# Substitutions in a nanobody against a RimI-like acetylase

The target was the ribosomal protein S18 acetylase RimI-like enzyme from Alphaproteobacteria.

Target sequence: MINIRPVKSADIEALYAVSLLTGFEGRDASHLYDDPKMMGHIYAAPYAVLEPQLALVIEDSQGIAGFAVGVIDTKEWEDRLEREWWPQLRLRYADPPEASRDVWTPDERRASMIHHPTRTPAGVVGKYPAHLHLKISPRIQGGGFGSKLFDKWRSIAVQQGAKGIHVGVNRANTRAIRFWGRLGFGELTIEGAAKARTVWMGNSTS

Starting nanobody, numbered sequentially along the chain: QVQLQESGGGLVQPGGSLRLSCAASGTILELIAVGWYRQAPGKERELVASIIAGVILGYAESVEGRFTISRDNVKNTLYLQMNSLKPEDTAMYYCRDFTRESWGQGTQVTVSS

Computed backbone of the complex, before any changes:
Amino acid sequence: MINIRPVKSADIEALYAVSLLTGFEGRDASHLYDDPKMMGHIYAAPYAVLEPQLALVIEDSQGIAGFAVGVIDTKEWEDRLEREWWPQLRLRYADPPEASRDVWTPDERRASMIHHPTRTPAGVVGKYPAHLHLKISPRIQGGGFGSKLFDKWRSIAVQQGAKGIHVGVNRANTRAIRFWGRLGFGELTIEGAAKARTVWMGNSTS
Amino acid sequence: QVQLQESGGGLVQPGGSLRLSCAASGTILELIAVGWYRQAPGKERELVASIIAGVILGYAESVEGRFTISRDNVKNTLYLQMNSLKPEDTAMYYCRDFTRESWGQGTQVTVSS
């Protein structure tokens, strides 16, 4: 029995666990991170805590097995993270020296993101101001639940005024790129991007 | 609709202790992402300590080792235990609910001989 529903505060611990289980190109990242909460602090918890109205979980008889979280206005969200979220995490995680970048641990790479967050490119947010992160635990992968979870999330986002939706995907994660492509997302060409590891993909809500 | 009420401030001598409380009123409230700020006269508010989902994220350098943040989910109450108080800790102390972007009204802490 599979159920998709809004997040509850009691679910937040499970969102950290799912983020870790899917944090290495959709696979288990527990061997990479010394801090098991690192991925969830960035990609799950801020949404579930600060924007719970756009946070969905998918659960089975064993508990929470995935989530879709996001926002309607990425520019405003990034401003809010700087006011309400990043300063809290900066109390916990030291800013690693740039001079040692070649030897940063995975934890240090995420700590650097927390201290020096990059903004989503203007060419992306201009047409596709909303975004989401969607993760499905291995135990329910392959059952079409990713698309069902996205469809529900998109319906709620459109009802709240979403004008267009983007996702950022690691270029090496070809499985995720194909997944989003099947859902109607198209790859975006971003002017001025260096050799970006992120593929930006957009989906119009009109 | 949610109101945060700080209490426990007061006048204390250097080296003393105070325990601040922040209670939520109104509807049932879960304090998931919360913290303490302070504002000394003529200064901007600064983040002192915070908790997200039961995990203490840390403390401002100026209070580390002397202040302890804690939360009671059953009572929907946030606490700040302040030990070894110094004159520079004199400030209005506020609790913050990051989920609702809400501030409490503040409680004054004054440390002087």
């Amino acid at each position: 029995m599979i159920n998709i529903r809004p997040v509850k505060s009691a679910d937040i611990e499970a969102l950290y666990a799912v983020s870790l289980l899917t944090g290495f190109e959709g696979r288990d990242a527990s061997h990479l991170y010394d801090d098991p909460k690192m991925m969830g602090h960035i990609y799950a918890a801020p949404y579930a805590v600060l924007e719970p109205q756009l946070a969905l979980v998918i659960e089975d008889s064993q508990g929470i097995a995935g989530f879709a979280v996001g926002v309607i206005d990425t520019k405003e969200w990034e401003d809010r993270l700087e006011r309400e979220w990043w300063p809290q995490l900066r109390l916990r995680y030291a800013d690693p020296p740039e001079a040692s970048r070649d030897v940063w641990t995975p934890d240090e790479r995420r700590a650097s993101m927390i201290h020096h967050p990059t903004r989503t490119p203007a060419g992306v947010v201009g047409k596709y101001p909303a975004h989401l992160h969607l993760k499905i635990s291995p135990r329910i992968q392959g059952g079409g639940f990713g698309s069902k979870l996205f469809d529900k999330w998109r319906s709620i986002a459109v009802q709240q005024g979403a004008k267009g939706i983007h996702v950022g995907v690691n270029r090496a994660n070809t499985r995720a790129i194909r997944f989003w492509g099947r859902l109607g997302f198209g790859e975006l060409t971003i002017e001025g991007a260096a050799k970006a590891r992120t593929v930006w993909m957009g989906n119009s809500t009109s | 609709q949610v109101q945060l009420q700080e209490s426990g401030g007061g006048l204390v001598q250097p080296g003393g202790s105070l325990r601040l409380s922040c209670a939520a009123s109104g509807t049932i409230l879960e304090l998931i992402a919360v913290g303490w700020y302070r504002q000394a006269p003529g200064k901007e508010r600064e983040l002192v300590a915070s908790i997200i989902a039961g995990v203490i994220l840390g403390y401002a350098e100026s209070v580390e080792g002397r202040f302890t943040i804690s939360r009671d989910n059953v009572k929907n109450t946030l606490y700040l235990q302040m030990n070894s108080l110094k004159p520079e800790d004199t400030a209005m102390y506020y609790c913050r609910d990051f989920t609702r972007e809400s501030w409490g009204q503040g409680t004054q802490v004054t440390v002087s001989s």

Nothing was measured experimentally; all structures and binding effects are computational predictions.

## 1. A33R

Binder A33, in CDR1, only grazed target V49 and W85. Predicted affinity after A33R stood far below that of the parent, the starting design. No reliable pose emerged, perhaps because a long, charged side chain could not fit beside these hydrophobic residues.

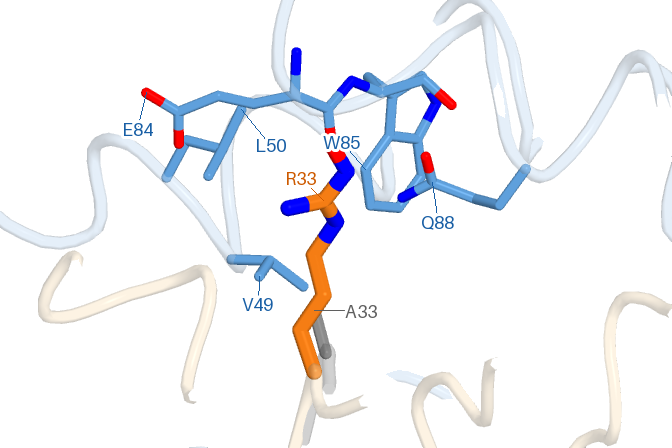
A33R near target V49, E84 and W85, with the old side chain gray, the new one orange and target residues blue. The close-ups each come from a single predicted structure, whose polar contacts are dashed; a bond that most other predictions lack is treated as absent in the text.

## 2. A53R

In CDR2, A53 lightly touched target I12, E13 and Y16. With A53R, the complex was expected to be much less stable. Its geometry was uncertain; arginine's length and charge may have suited I12 and Y16 poorly, despite the nearby glutamate.

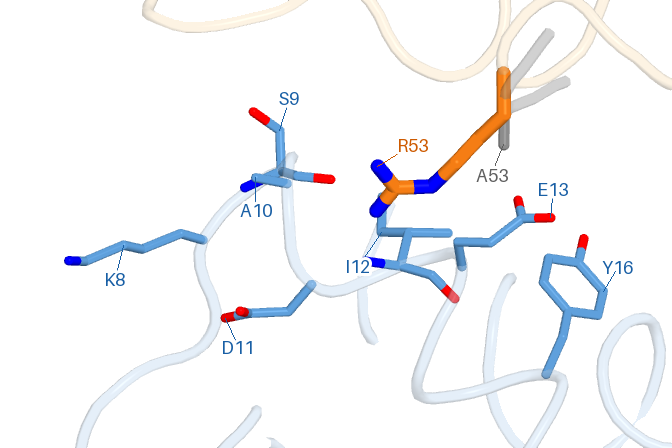
A53R laid onto the parent's pose, near target I12, E13 and Y16.

## 3. A53I

The same alanine, at the edge of target I12, E13 and Y16, became isoleucine. The computed call for A53I was that binding went up, and this variant became the parent. I53 only brushed target S9, while binder I52 and T99 lost their packing on target Q88 and V49, respectively. These contacts did not explain the gain.

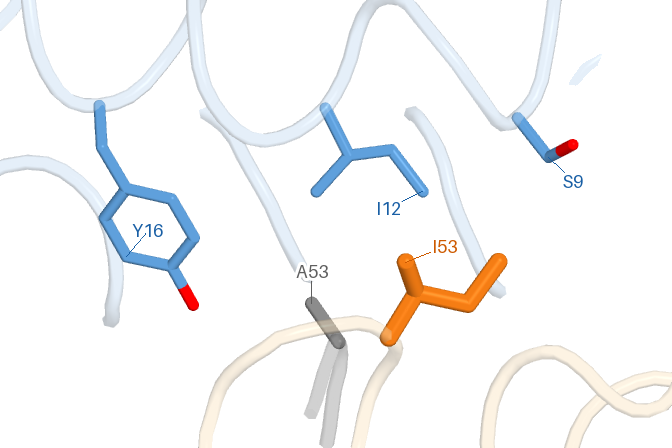
A53I with target S9, I12 and Y16.

## 4. G58E

CDR2 residue G58 made marginal contact with target L91 and R92. Carrying G58E, the binder formed a far weaker predicted interaction than the parent. It could not be placed with confidence. Glutamate might have paired with R92, but a charge against L91 probably cost more.

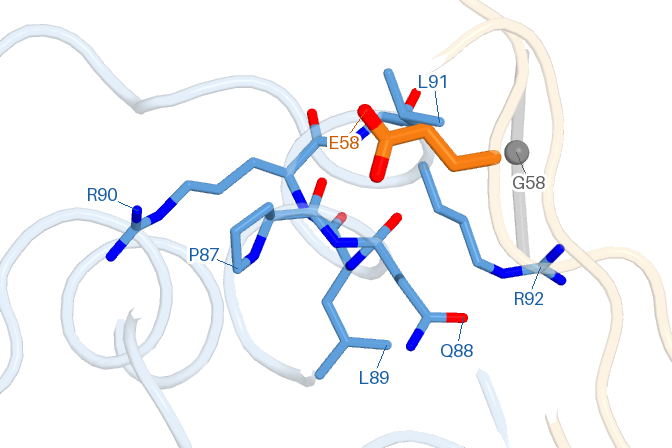
G58E superimposed on the parent's pose, near target Q88, L91 and R92.

## 5. S50N

Binder S50, in CDR2, hydrogen-bonded to target Q88 and lay against it. Put simply, S50N was predicted to make the binder hold much less tightly. No dependable binding mode appeared. Asparagine can also form hydrogen bonds, but its larger amide may not have fitted the space serine occupied.

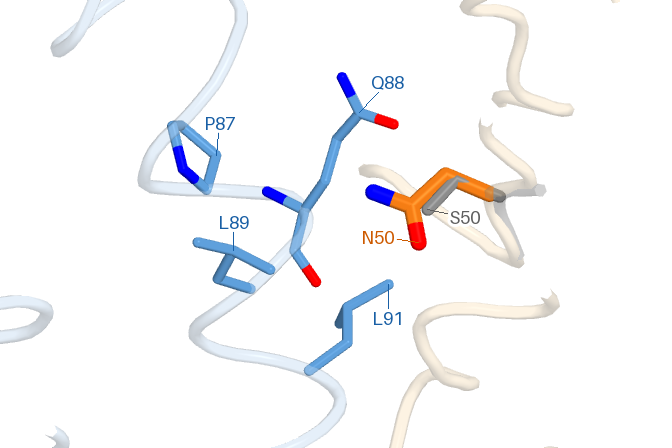
S50N placed on the parent's pose, beside target Q88 and L91.

## 6. E30D, L57P and G58L

Three substitutions came together. In CDR1, E30 hydrogen-bonded to target S9; in CDR2, L57 rested on target Q88 and G58 skimmed L91 and R92. The variant was predicted to bind better, and all three were carried forward.

D30 kept the bond to S9, P57 had no persistent contact, and L58 packed against Q88, L91 and R92. Binder I52 regained target Q88, the G54 backbone bonded to target K37, and V55 settled on target Y16. Leucine plausibly filled a vacant surface while proline shaped the loop, but no single substitution could be credited.

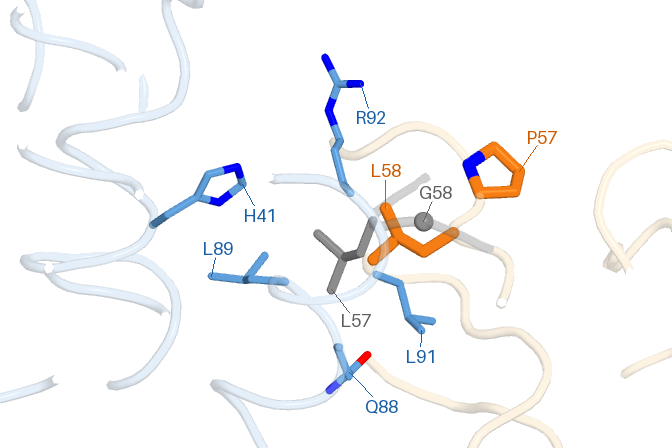
G58L and L57P with target Q88, L91 and R92.

## 7. I56D

I56, in CDR2, scarcely reached target R92. Computed affinity after I56D stood above the parent's, so the substitution was kept. The backbones of both D56 and P57 now hydrogen-bonded to R92. No salt bridge appeared, although the negative charge may have helped position the loop beside the arginine.

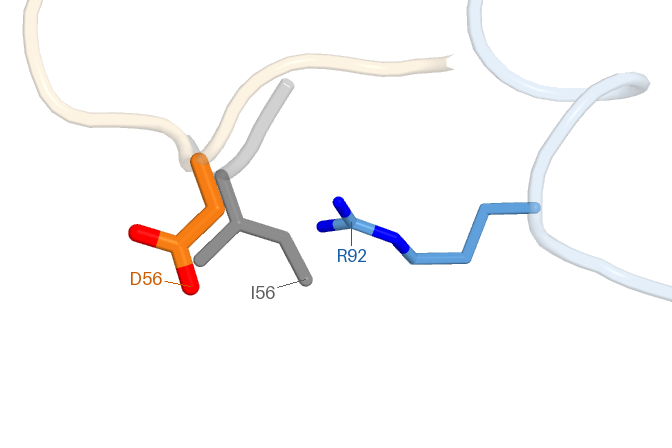
I56D with target R92.

## 8. P57T

Binder P57 held target R92 through a backbone hydrogen bond. With P57T, the modelled complex was far less stable. T57 made no lasting contact. Binder G54 gained a backbone bond to target Y16, and V55 packed on target W85 and L89, but binder I32, L47 and S50 lost packing on target V49, P87 and Q88, respectively. Without the proline ring, the loop probably shifted.

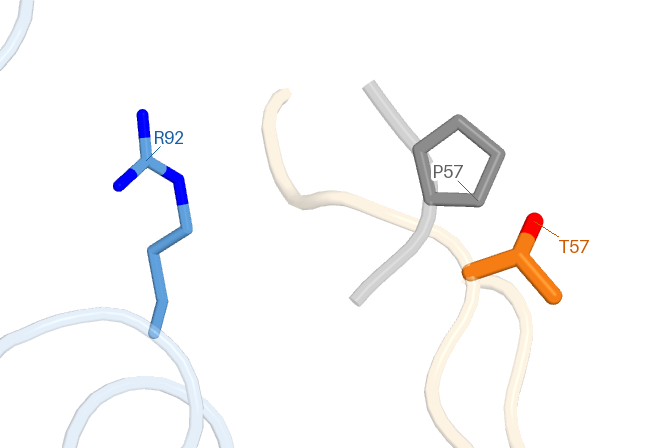
P57T with target R92.

## 9. E101G

In CDR3, E101 formed salt bridges with target R80 and R83 and packed on R80 and E84, close to the latter's like charge. The prediction for E101G was that binding fell sharply. G101 merely grazed E84, suggesting that the lost bridges mattered more than any repulsion relieved.

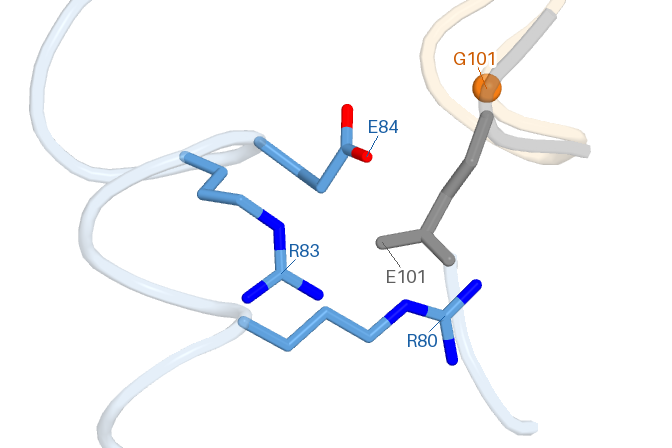
E101G with target R80, R83 and E84.

## 10. P57Y

P57, whose backbone bonded to target R92, was next replaced by tyrosine. Carrying P57Y, the binder had a much weaker computed interaction than the parent. Y57 found no stable contact, and binder G54 and V55 gained the same contacts as with threonine. Binder I32 lost its packing on target S9, and framework L47 on target P87 and Q88. Similar shifts with two unlike side chains pointed to a structural role for proline.

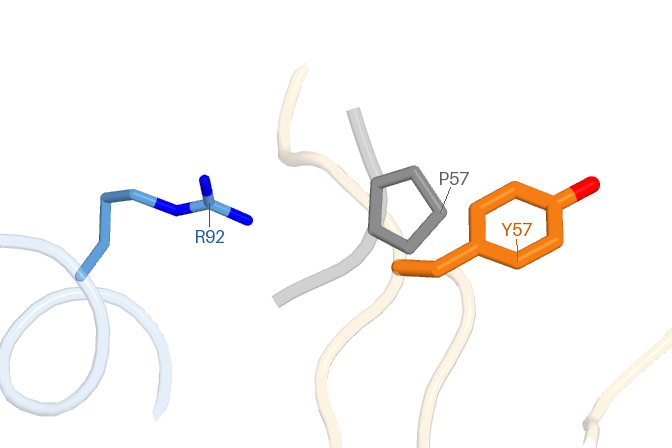
P57Y with target R92.

## 11. E101D

E101D shortened the side chain that bridged target R80 and R83, keeping its charge. In short, the binder was expected to attach far less tightly. D101 lost both salt bridges yet remained near the negative target E84. Glutamate's extra methylene was apparently needed to reach the arginines.

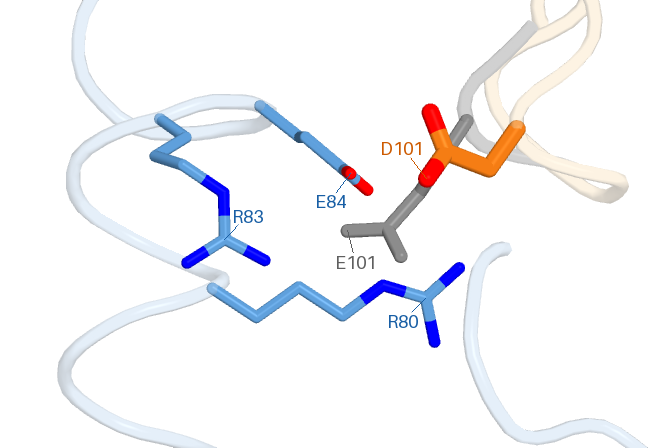
E101D with target R80, R83 and E84.

## 12. I52R

CDR2 residue I52 sat against target W85 and Q88. The I52R variant was predicted to bind much worse. The complex had no well-defined arrangement, probably because a long cation had replaced a compact hydrophobic group on the tryptophan.

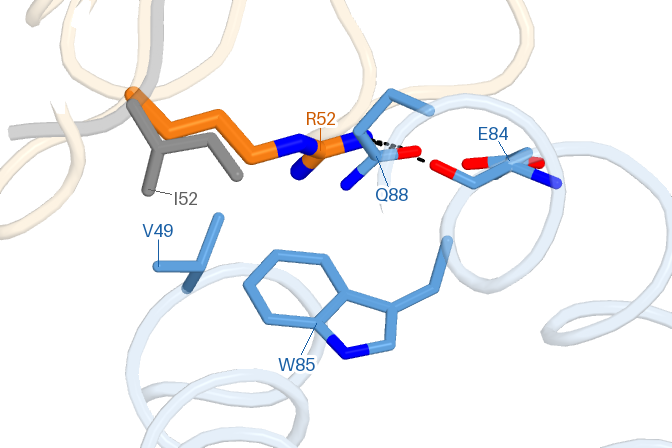
I52R with target E84, W85 and Q88.

## 13. T99A

In CDR3, T99 hydrogen-bonded to the backbone of target V49, while its own backbone bonded to target R80. Predicted affinity after T99A exceeded the parent's, and the variant took its place. A99 gave up the bond to V49 and packed against that residue instead, retaining the R80 bond. A small nonpolar group seemed to suit this spot better than a hydroxyl.

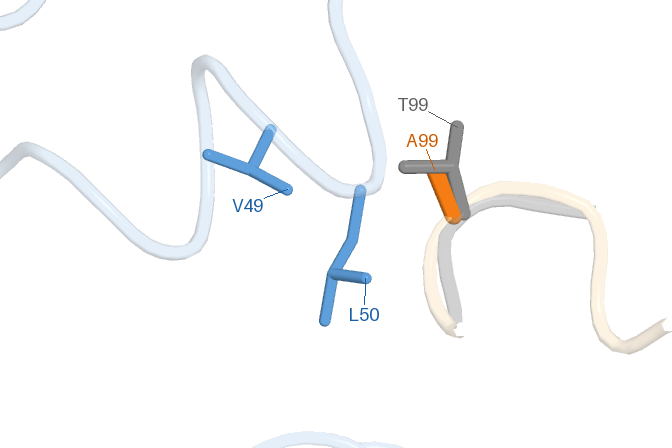
T99A with target V49 and L50.

## 14. L58Y

Binder L58 nestled against target Q88, L91 and R92. Once the binder acquired L58Y, the complex was computed to be much less stable. No trustworthy pose was obtained; the rigid aromatic ring may have been too large for a surface that accommodated leucine.

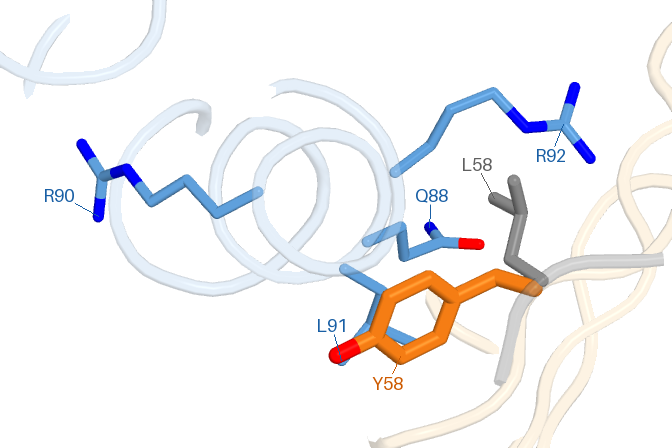
L58Y overlaid on the parent's pose, near target Q88, L91 and R92.

## 15. D30G, I53L and L58W

In the parent, D30 hydrogen-bonded to target S9, I53 by now packed on S9 and I12, and L58 covered Q88, L91 and R92. The computed call for D30G, I53L and L58W together was that binding dropped steeply.

G30 had no consistent contact, L53 kept only I12, and W58 kept L91 and R92 but not Q88. Binder S50 left target Q88 to bond with R92, L47 lost target P87, and L29 gained packing on target P52. Tryptophan's bulk may have displaced the binder, but the three effects could not be separated.

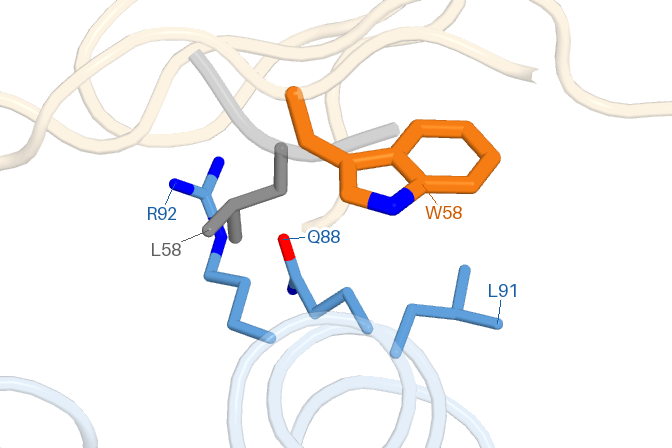
L58W with target Q88, L91 and R92.

## 16. F98L

CDR3 residue F98 lay against target E84 and Q88. Carrying F98L, the binder formed a far weaker modelled interaction than the parent. L98 only skirted target V49, L50, R80, E84 and Q88. Binder L29, I32 and A33 gained contacts with target S9, I12 and V49, respectively, while D30 lost S9, L47 lost P87 and I53 lost I12. The broad phenyl ring probably supplied packing that leucine could not.

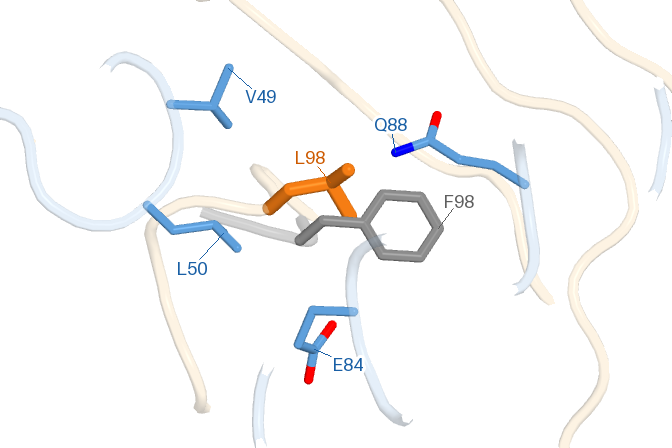
F98L with target V49, L50, E84 and Q88.

## 17. D30S, A99D and E101Y

Binder D30 bonded to target S9, A99 touched V49 and bonded to R80 through its backbone, and E101 bridged R80 and R83. Put simply, D30S, A99D and E101Y together were predicted to loosen binding greatly. The binder's placement was unresolved. Removing the bridging carboxylate and putting a charge against V49 were both plausible causes, though this variant isolated neither.

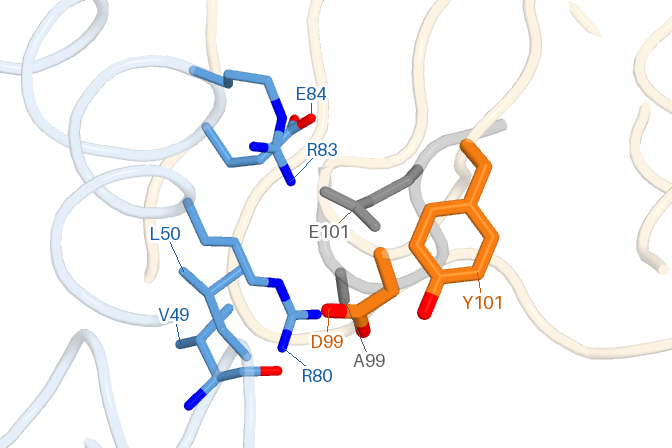
E101Y and A99D laid onto the parent's pose, near target V49, R80, R83 and E84.

## The final design

The best design was variant 13, carrying E30D, A53I, I56D, L57P, G58L and T99A. It was predicted to bind far better than the starting nanobody, with a confidently modelled interface.

Final sequence: QVQLQESGGGLVQPGGSLRLSCAASGTILDLIAVGWYRQAPGKERELVASIIIGVDPLYAESVEGRFTISRDNVKNTLYLQMNSLKPEDTAMYYCRDFARESWGQGTQVTVSS

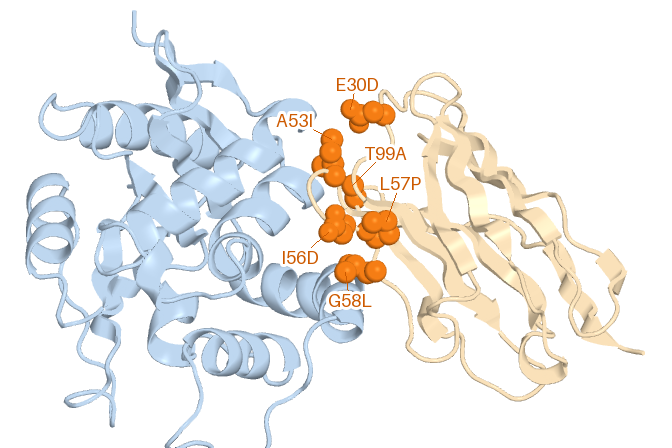
The final complex, with the target pale blue, the binder pale orange and side chains that differ from the start as orange spheres.

## What the target wanted from a binder

The predictions favored a close fit along the target's helical stretch from R80 to R92. Binder position 101 needed a glutamate long enough to bridge target R80 and R83, while binder R96 paired with target E84. Target Q88 was surrounded by binder L47, the small hydrogen-bonding S50, the aliphatic I52 and L58, and the aromatic F98. Aspartate at 56 and proline at 57 were favored in the loop whose backbone held target R92.

Elsewhere, the models preferred alanine at binder position 99 against target V49, and isoleucine at 53 against target S9 and I12. Binder D30 and I32 also met S9, and G54 and V55 reached target K37, Y16 and H41, although none of these four was tested alone.

The predictions argued against arginine at binder positions 33, 52 and 53, glutamate or large aromatics at 58, asparagine at 50, threonine or tyrosine at 57, and smaller side chains at 98 and 101.